Recognition of a ferredoxin by a helical minibinder

The target is a ferredoxin, a small iron–sulfur protein that carries electrons. Its site combines a short helical stretch with neighboring loops, presenting aromatic and aliphatic side chains among several charged ones.

Target sequence: MPQITAQGKTFTCDRGENLRDVLLKNKVDLYNEAASFINCYGLGTCGTCTVEIEGEVSAPSWQEKARLSLPPHHPNTTRRLACQVQVLGDVTVKKYEGFWGHEEKVKWT

The binder has 63 residues, arranged as two helices joined by a loop.

Starting sequence: SEEEREMIEMLLILVEIEIEMIERILKRNYPRMKEKTRRELEETLREYKRVKKKLEKEYEEQQ

Structure prediction before any mutation:
Amino acid sequence: MPQITAQGKTFTCDRGENLRDVLLKNKVDLYNEAASFINCYGLGTCGTCTVEIEGEVSAPSWQEKARLSLPPHHPNTTRRLACQVQVLGDVTVKKYEGFWGHEEKVKWT
Amino acid sequence: SEEEREMIEMLLILVEIEIEMIERILKRNYPRMKEKTRRELEETLREYKRVKKKLEKEYEEQQ
Repeated sequence: MPQITAQGKTFTCDRGENLRDVLLKNKVDLYNEAASFINCYGLGTCGTCTVEIEGEVSAPSWQEKARLSLPPHHPNTTRRLACQVQVLGDVTVKKYEGFWGHEEKVKWT
Repeated sequence: SEEEREMIEMLLILVEIEIEMIERILKRNYPRMKEKTRRELEETLREYKRVKKKLEKEYEEQQ
């Protein structure tokens, strides 16, 4: 079973599970500030579930790439939308500061 | 090209959805919103409106 490390927590999930769902199920602070109250709830449109991932995950779709190309994300970002990620193996997740998680200062690892 | 037109359409949809979300957040007057966050939302909203205008022009040119 894939092992996820996020915000000082370690837990497992089934292969192919949605990263957003697994993180929220395990009480990880995925959303920053007001985005925790209002977001797109996993549709991949708002960009507020942005995280950095190391490990085995699904490749980004064209739609995810399009959203990540829009402000305030950096055009060449290697970050992902957690709601658009399937966990395929062990992963480590990092969250950055900013309403979208788009800034360069780490919020948690 | 057909691919370019489809990309512009998808981007317009994403931009319009984001504009609506940001406007709703700003209108709701969340009492615990940090001043930095409000300014960031306002700045990003302005940027999205500029991007929308540019994309609409490009879309018309791709008829």

All structures and binding effects described here come from computation, not measurement.

At the start, the binder's first helix runs from target W62, past target A66, R67 and L70, to the target's loop residues T45, C46, I38, F99 and W100. Its contacts are mostly nonpolar, apart from those of binder E18. The second helix meets target E33, R67, P71 and the loop from F99 to E103. Each candidate is made from the running best, initially this starting design, and compared with it.

The first candidate is I25L, and the predicted binding verdict is neutral. Binder I25, late in the first helix, rests against target I38 and F99, and leucine reaches both. This patch appears to accept either branching pattern. Elsewhere, binder L11 parts from target A66 and binder Y30 from target A34. The substitution is not kept.

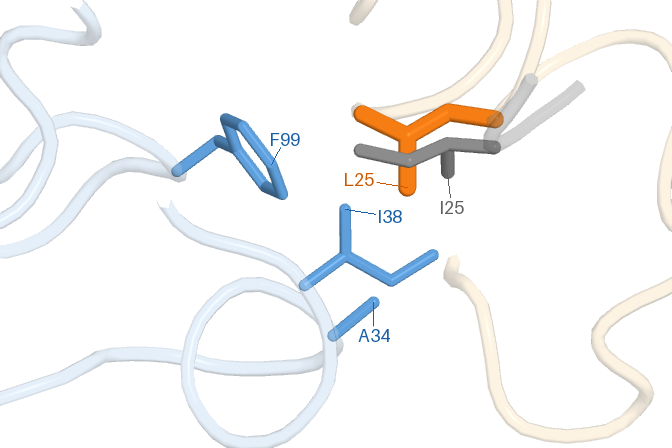
Binder I25L beside target A34, I38 and F99, with the old side chain in gray, the new one in orange and target residues in blue. Here and below, any dashes link polar atoms that lie close in one sampled model; the description keeps to bonds found in a majority of the models.

Against the running best, L14N with Y30Q is predicted to bind worse. Binder L14, in the first helix, nestles among target T45, A66, R67 and L70, while Y30 in the binder's loop covers target A34 and I38. The candidate cannot be placed reliably, so its contacts are unknown. Polar amides may suit these nonpolar contacts poorly, but neither can be blamed alone. Both are dropped.

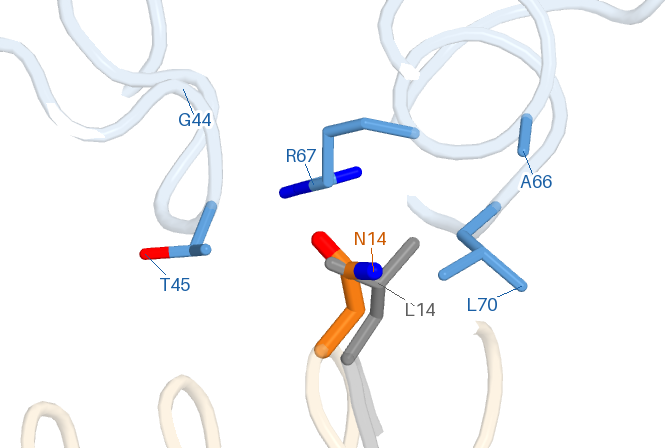
Binder L14N among target G44, T45, A66, R67 and L70.

Where Y30R and E47Q are made, predicted affinity slips. Arginine replaces the ring lying on target A34 and I38, and glutamine removes a charge from the second helix beside target P71. No dependable model of the complex emerges. Losing binder Y30 is common to this candidate and the previous one, which suggests a role for the ring without isolating it. The starting design stands.

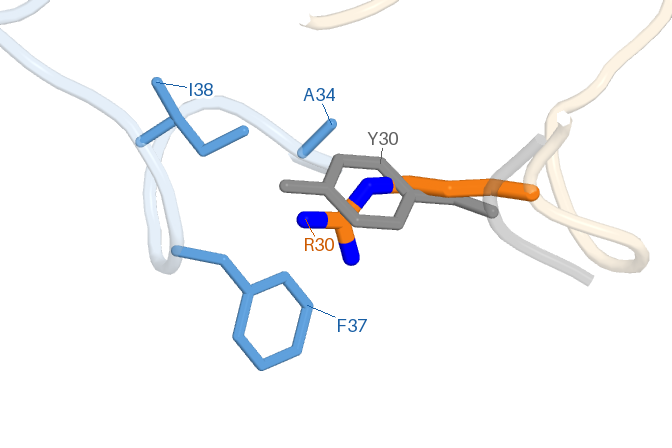
Binder Y30R near target A34, F37 and I38.

For R28A with E47D, the computed verdict is unfavorable. Binder R28, at the end of the first helix, only grazes target I38, whereas binder E47 leans on target P71. Both side chains become shorter, and aspartate is a poorer helix former than glutamate. Either effect could matter, but the bound arrangement is too uncertain to say, and the pair is set aside.

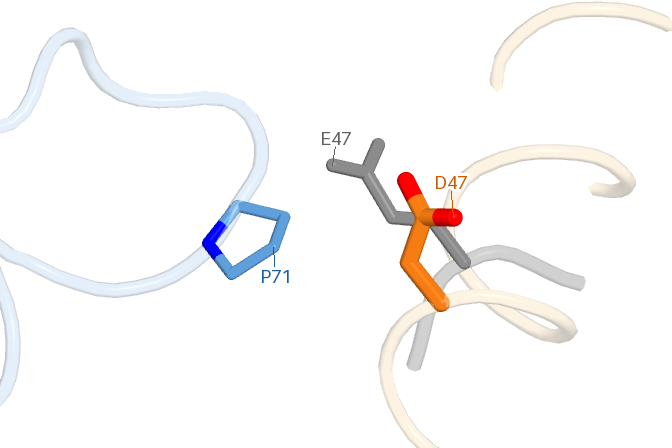
Binder E47D beside target P71.

Compared with the running best, M10D with E47V is predicted to be equivalent. In the first helix, binder M10 touches target W62 and Q63, and aspartate retains only W62. Valine preserves the contact with target P71, suggesting that this contact needs no charge. Binder L11 and L14 lose target A66, while new contacts form with target W62, N39 and E33, perhaps in compensation. Neither substitution is retained.

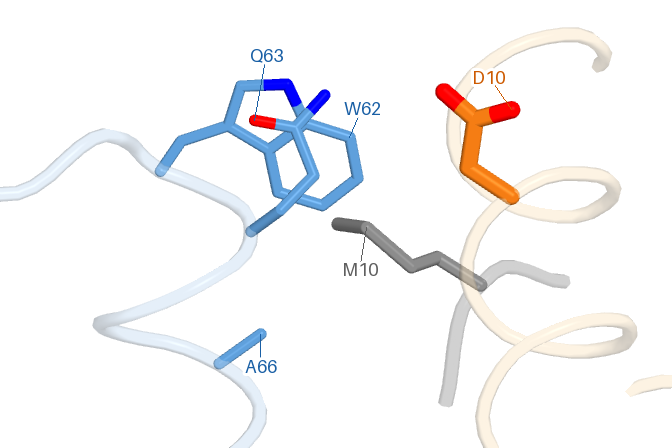
Binder M10D near target W62, Q63 and A66.

Where E18K and L41F are made, expected affinity falls steeply. Binder E18 forms a salt bridge with target R67, hydrogen-bonds to target W100 and touches target C46. Binder L41, in the second helix, lies against target F99 and W100. Lysine could repel the arginine and phenylalanine could crowd the rings, although there is no trustworthy geometry to support either inference. Both are discarded.

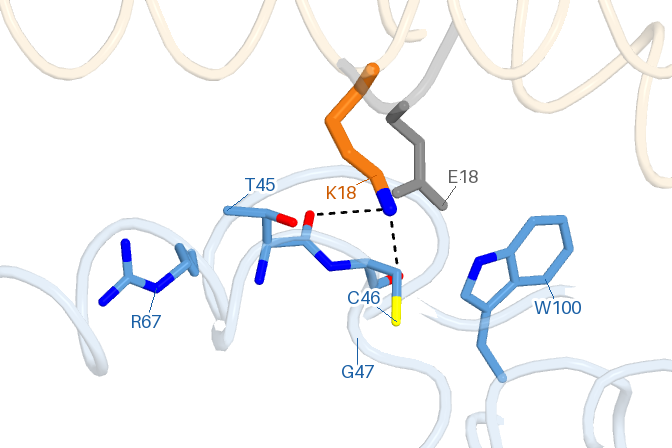
Binder E18K among target T45, C46, G47, R67 and W100.

Looking at L14I, the predicted verdict is neutral. Leucine reaches target T45, A66, R67 and L70, but isoleucine, which branches closer to the backbone, keeps only T45. Binder E18 also trades its bonds to target R67 and W100 for a hydrogen bond to the backbone of target C46, so the salt bridge may be replaceable. The running best keeps its leucine.

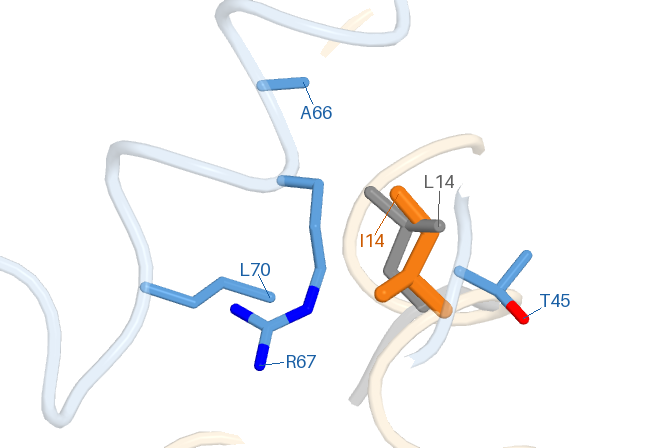
Binder L14I among target T45, A66, R67 and L70.

Set against the running best, L41K with Y48M is computed to be far worse. Binder L41 normally covers target F99 and W100. Farther along the second helix, binder Y48 rests on target P71 and hydrogen-bonds to its backbone and to target R67. The candidate finds no convincing placement. Burying a charge and losing a ring are both plausible costs, and neither substitution goes forward.

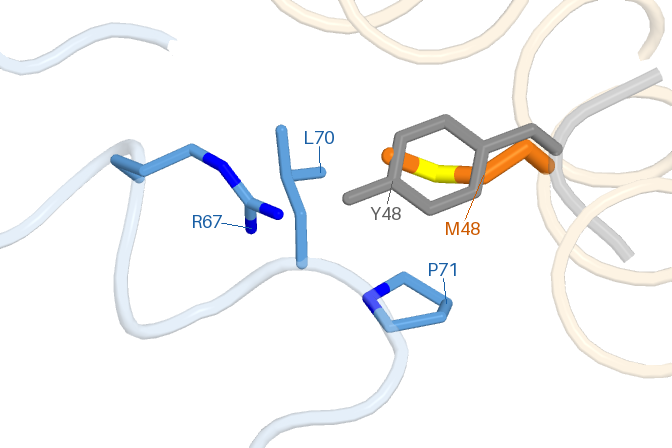
Binder Y48M near target R67, L70 and P71.

Where E18N and N29H are made, predicted affinity climbs. Binder N18 gives up glutamate's contacts with target C46, R67 and W100 and hydrogen-bonds to the backbone of target T45. Binder loop position 29 has no lasting contact before or after. Along the second helix, binder E40, T44 and V51 gain packing against target H102, P72 and P71, respectively. A short neutral amide may be easier to bury here than a carboxylate, though the two substitutions are not tested apart. This candidate becomes the running best.

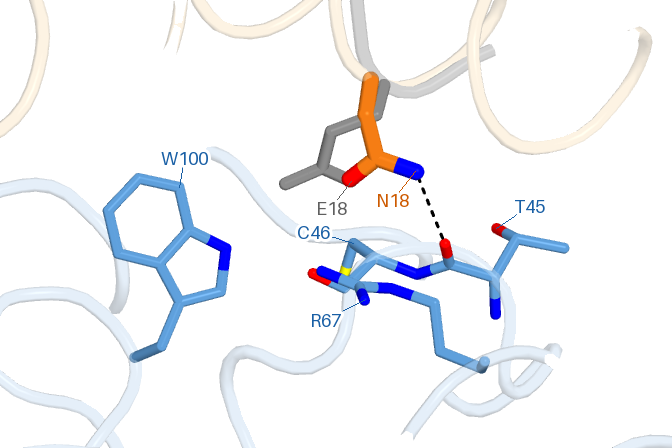
Binder E18N among target T45, C46, R67 and W100.

For V15P, the modelled binding verdict is neutral. Binder V15 touches target L70, whereas proline holds no consistent contact. The recently gained packing on target H102 and P72 disappears, and binder E6 meets target W62. Proline usually strains a helix, and these contacts do not explain why it is tolerated. Valine stays.

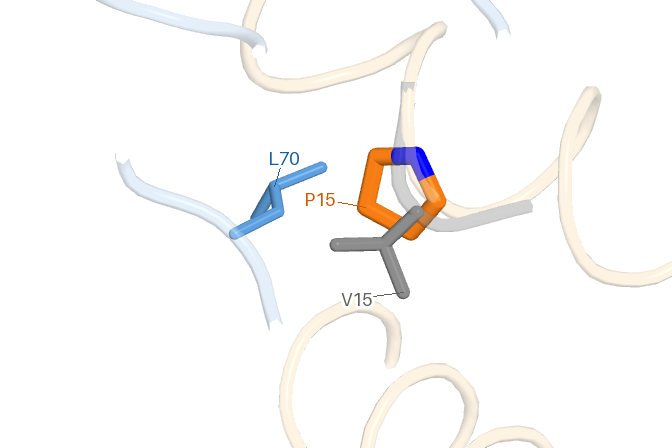
Binder V15P beside target L70.

Relative to the running best, K34N is predicted to bind equally well. Lysine and asparagine at this binder loop position both merely brush target E33, and the other contacts are unchanged. Opposite charges so loosely associated probably contribute little. The substitution is not adopted.

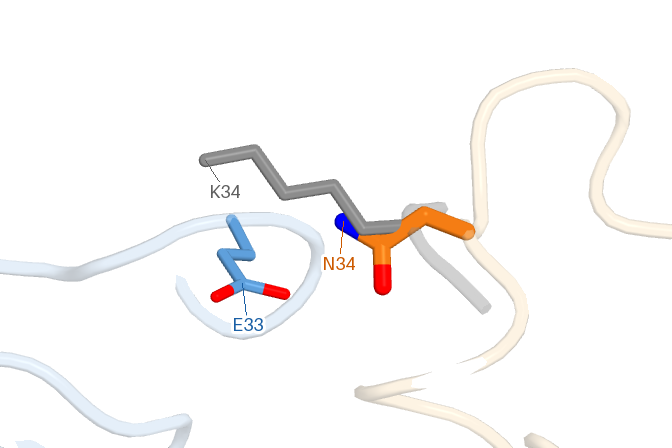
Binder K34N near target E33.

Where L41V is made, computed affinity is preserved. Valine is a carbon smaller than leucine but still meets target F99 and W100, so the aromatic pair apparently does not require leucine's full reach. With nothing gained, the running best is unchanged.

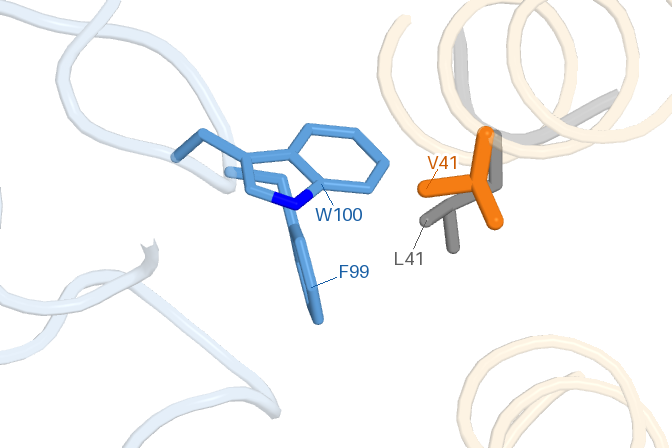
Binder L41V beside target F99 and W100.

Looking at M10L with Y48F, the predicted verdict is favorable. Binder position 10 leaves target W62 for a light touch on target Q63 and A66. Binder F48 stays against target L70 and P71 but, lacking the hydroxyl, loses tyrosine's hydrogen bonds to target R67 and the P71 backbone. Target R67 now bonds to binder N18. The ring may be the useful part of residue 48, with the asparagine satisfying the arginine, but the gain belongs to the pair. Both substitutions enter the running best.

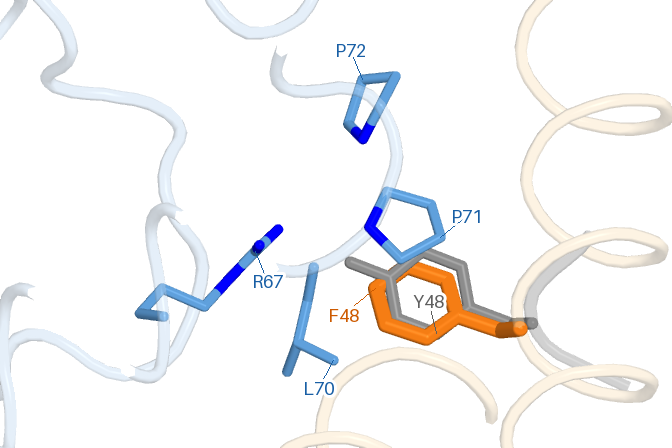
Binder Y48F near target R67, L70, P71 and P72.

Against this running best, L10F with T44L is predicted to be worse. Binder F10 makes fuller contact than leucine, covering target W62, Q63 and A66. In the second helix, binder L44 keeps threonine's partners, target P71, P72 and W100. However, binder I22 loses target W100, and binder E40 loses its packing on target H102 and its hydrogen bond to the backbone of target F99. The added bulk may displace neighboring contacts, and the pair is rejected.

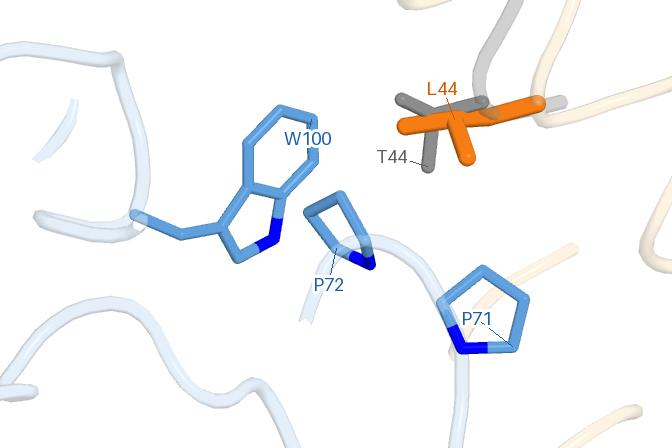
Binder T44L among target P71, P72 and W100.

Where L41H is made, expected affinity holds steady. Histidine lies against target F99 and W100 as leucine does, suggesting that a modest polar ring is acceptable here. Target E33 loses its packing with binder T37 and comes near the like charge of binder E40, without an evident net cost. Leucine is retained.

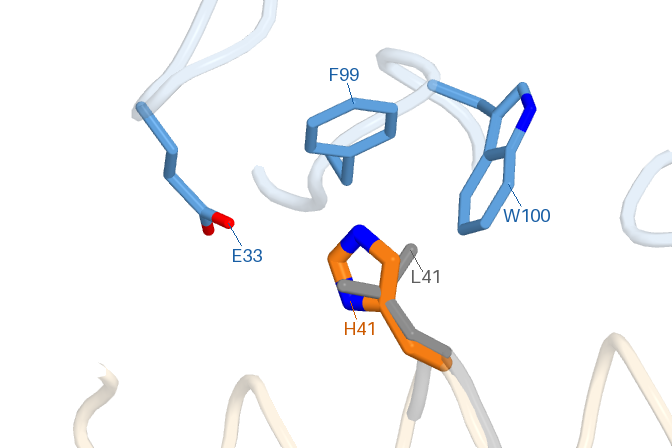
Binder L41H near target E33, F99 and W100.

For I22F, the predicted verdict is strongly unfavorable. Both isoleucine and phenylalanine reach from the first helix to target W100, and binder M21 even gains a contact with target I38. The contacts do not account for so large a decline. One possibility is that the rigid ring fits poorly in a space suited to isoleucine, which remains in place.

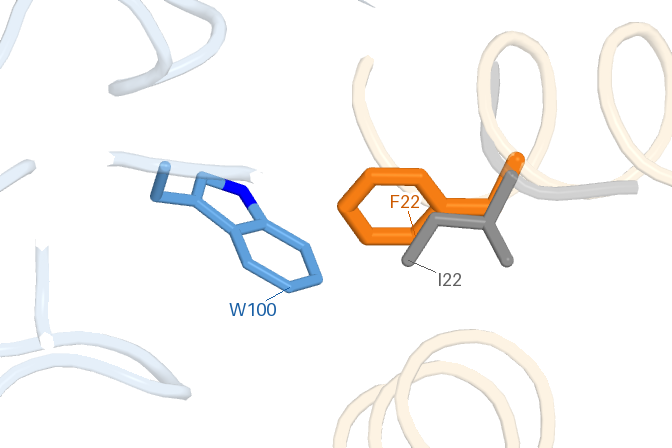
Binder I22F beside target W100.

Compared with the running best, P31H is modelled as equivalent. Neither residue at this binder loop position engages the target steadily, which may explain the indifference. Neighboring binder Y30 loses its contact with target I38, so that contact seems dispensable in this setting. Proline stays.

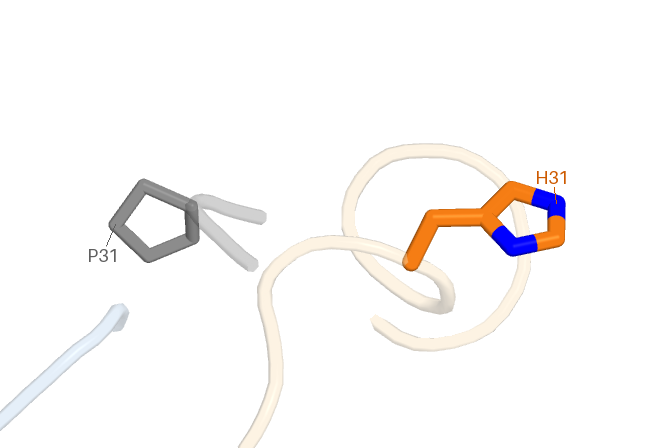
Binder P31H, with the old binder laid onto the new pose and no target residue close enough to draw.

Where L11K is made, predicted affinity rises. Binder L11, in the first helix, sits against target A66 and L70, whereas lysine only skims target A66, S69 and L70. No new salt bridge or hydrogen bond explains the gain. The position may lie at the rim of the interface, where a flexible charged side chain can remain in water. The lysine joins the running best.

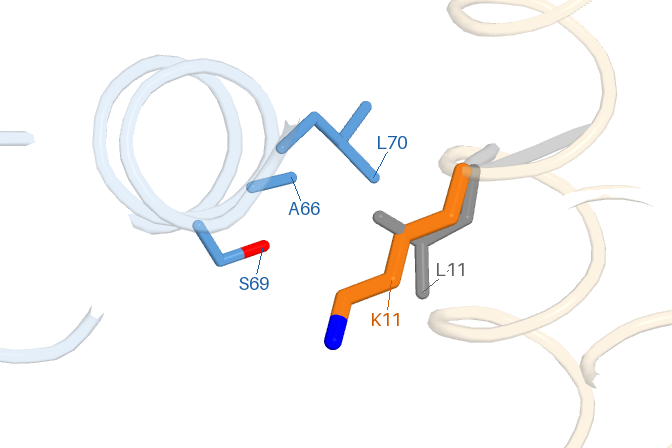
Binder L11K near target A66, S69 and L70.

Looking at I25L with V51A, the computed verdict is neutral. Leucine again preserves the contacts with target I38 and F99. Alanine, in the second helix, no longer reaches target P71 as valine does, a loss perhaps softened by the other binder residues around that proline. Neither substitution is carried forward.

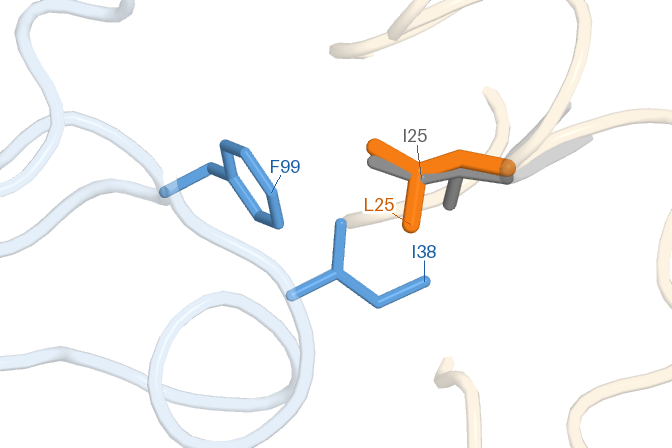
Binder I25L beside target I38 and F99.

The best design overall carries M10L, L11K, E18N, N29H and Y48F. It is predicted to bind far better than the starting design, and its interface is modelled with confidence.

Final sequence: SEEEREMIELKLILVEINIEMIERILKRHYPRMKEKTRRELEETLREFKRVKKKLEKEYEEQQ

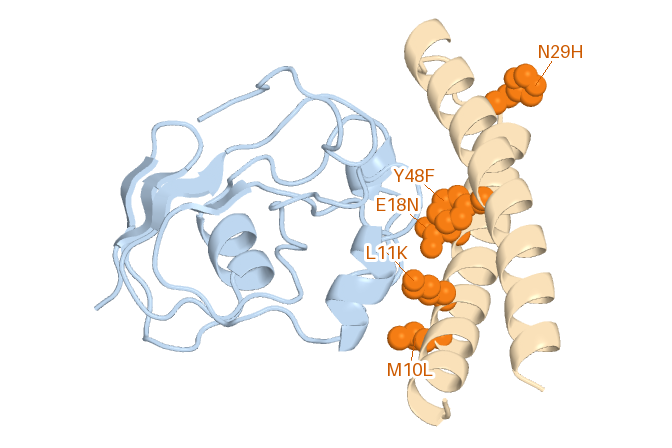
The whole final complex, with the target in pale blue, the binder in pale orange and side chains that differ from the start as orange spheres.

The predictions favor a largely nonpolar binding face with a few well-placed polar groups. On the first helix, binder M7, L10, L14 and V15 cover the target stretch from W62 to L70, while binder I17 and M21 meet target T45 and C46. Binder I22 lies against target W100, and either isoleucine or leucine serves at binder position 25. Among these, the favored designs have a neutral amide at binder position 18, bonding to target R67 and the backbone of target T45. Lysine is preferred to leucine at binder position 11, the only gain traced to a single substitution.

On the second helix, the predictions favor surrounding target P71 with binder T44, E47, V51 and an aromatic ring at position 48. Binder position 41 accepts leucine, valine or histidine against target F99 and W100. Binder K36, T37 and E40 supply polar links to target E103, E33 and H102, respectively, although their importance is untested. The clearest substitution to avoid is I22F. Evidence from pairs also counts against lysine at binder position 18, lysine or phenylalanine at 41, asparagine at 14, aspartate at 47, methionine at 48, replacement of Y30, and added bulk at 10 and 44 together. In these models, more contact with the target does not by itself make a better binder.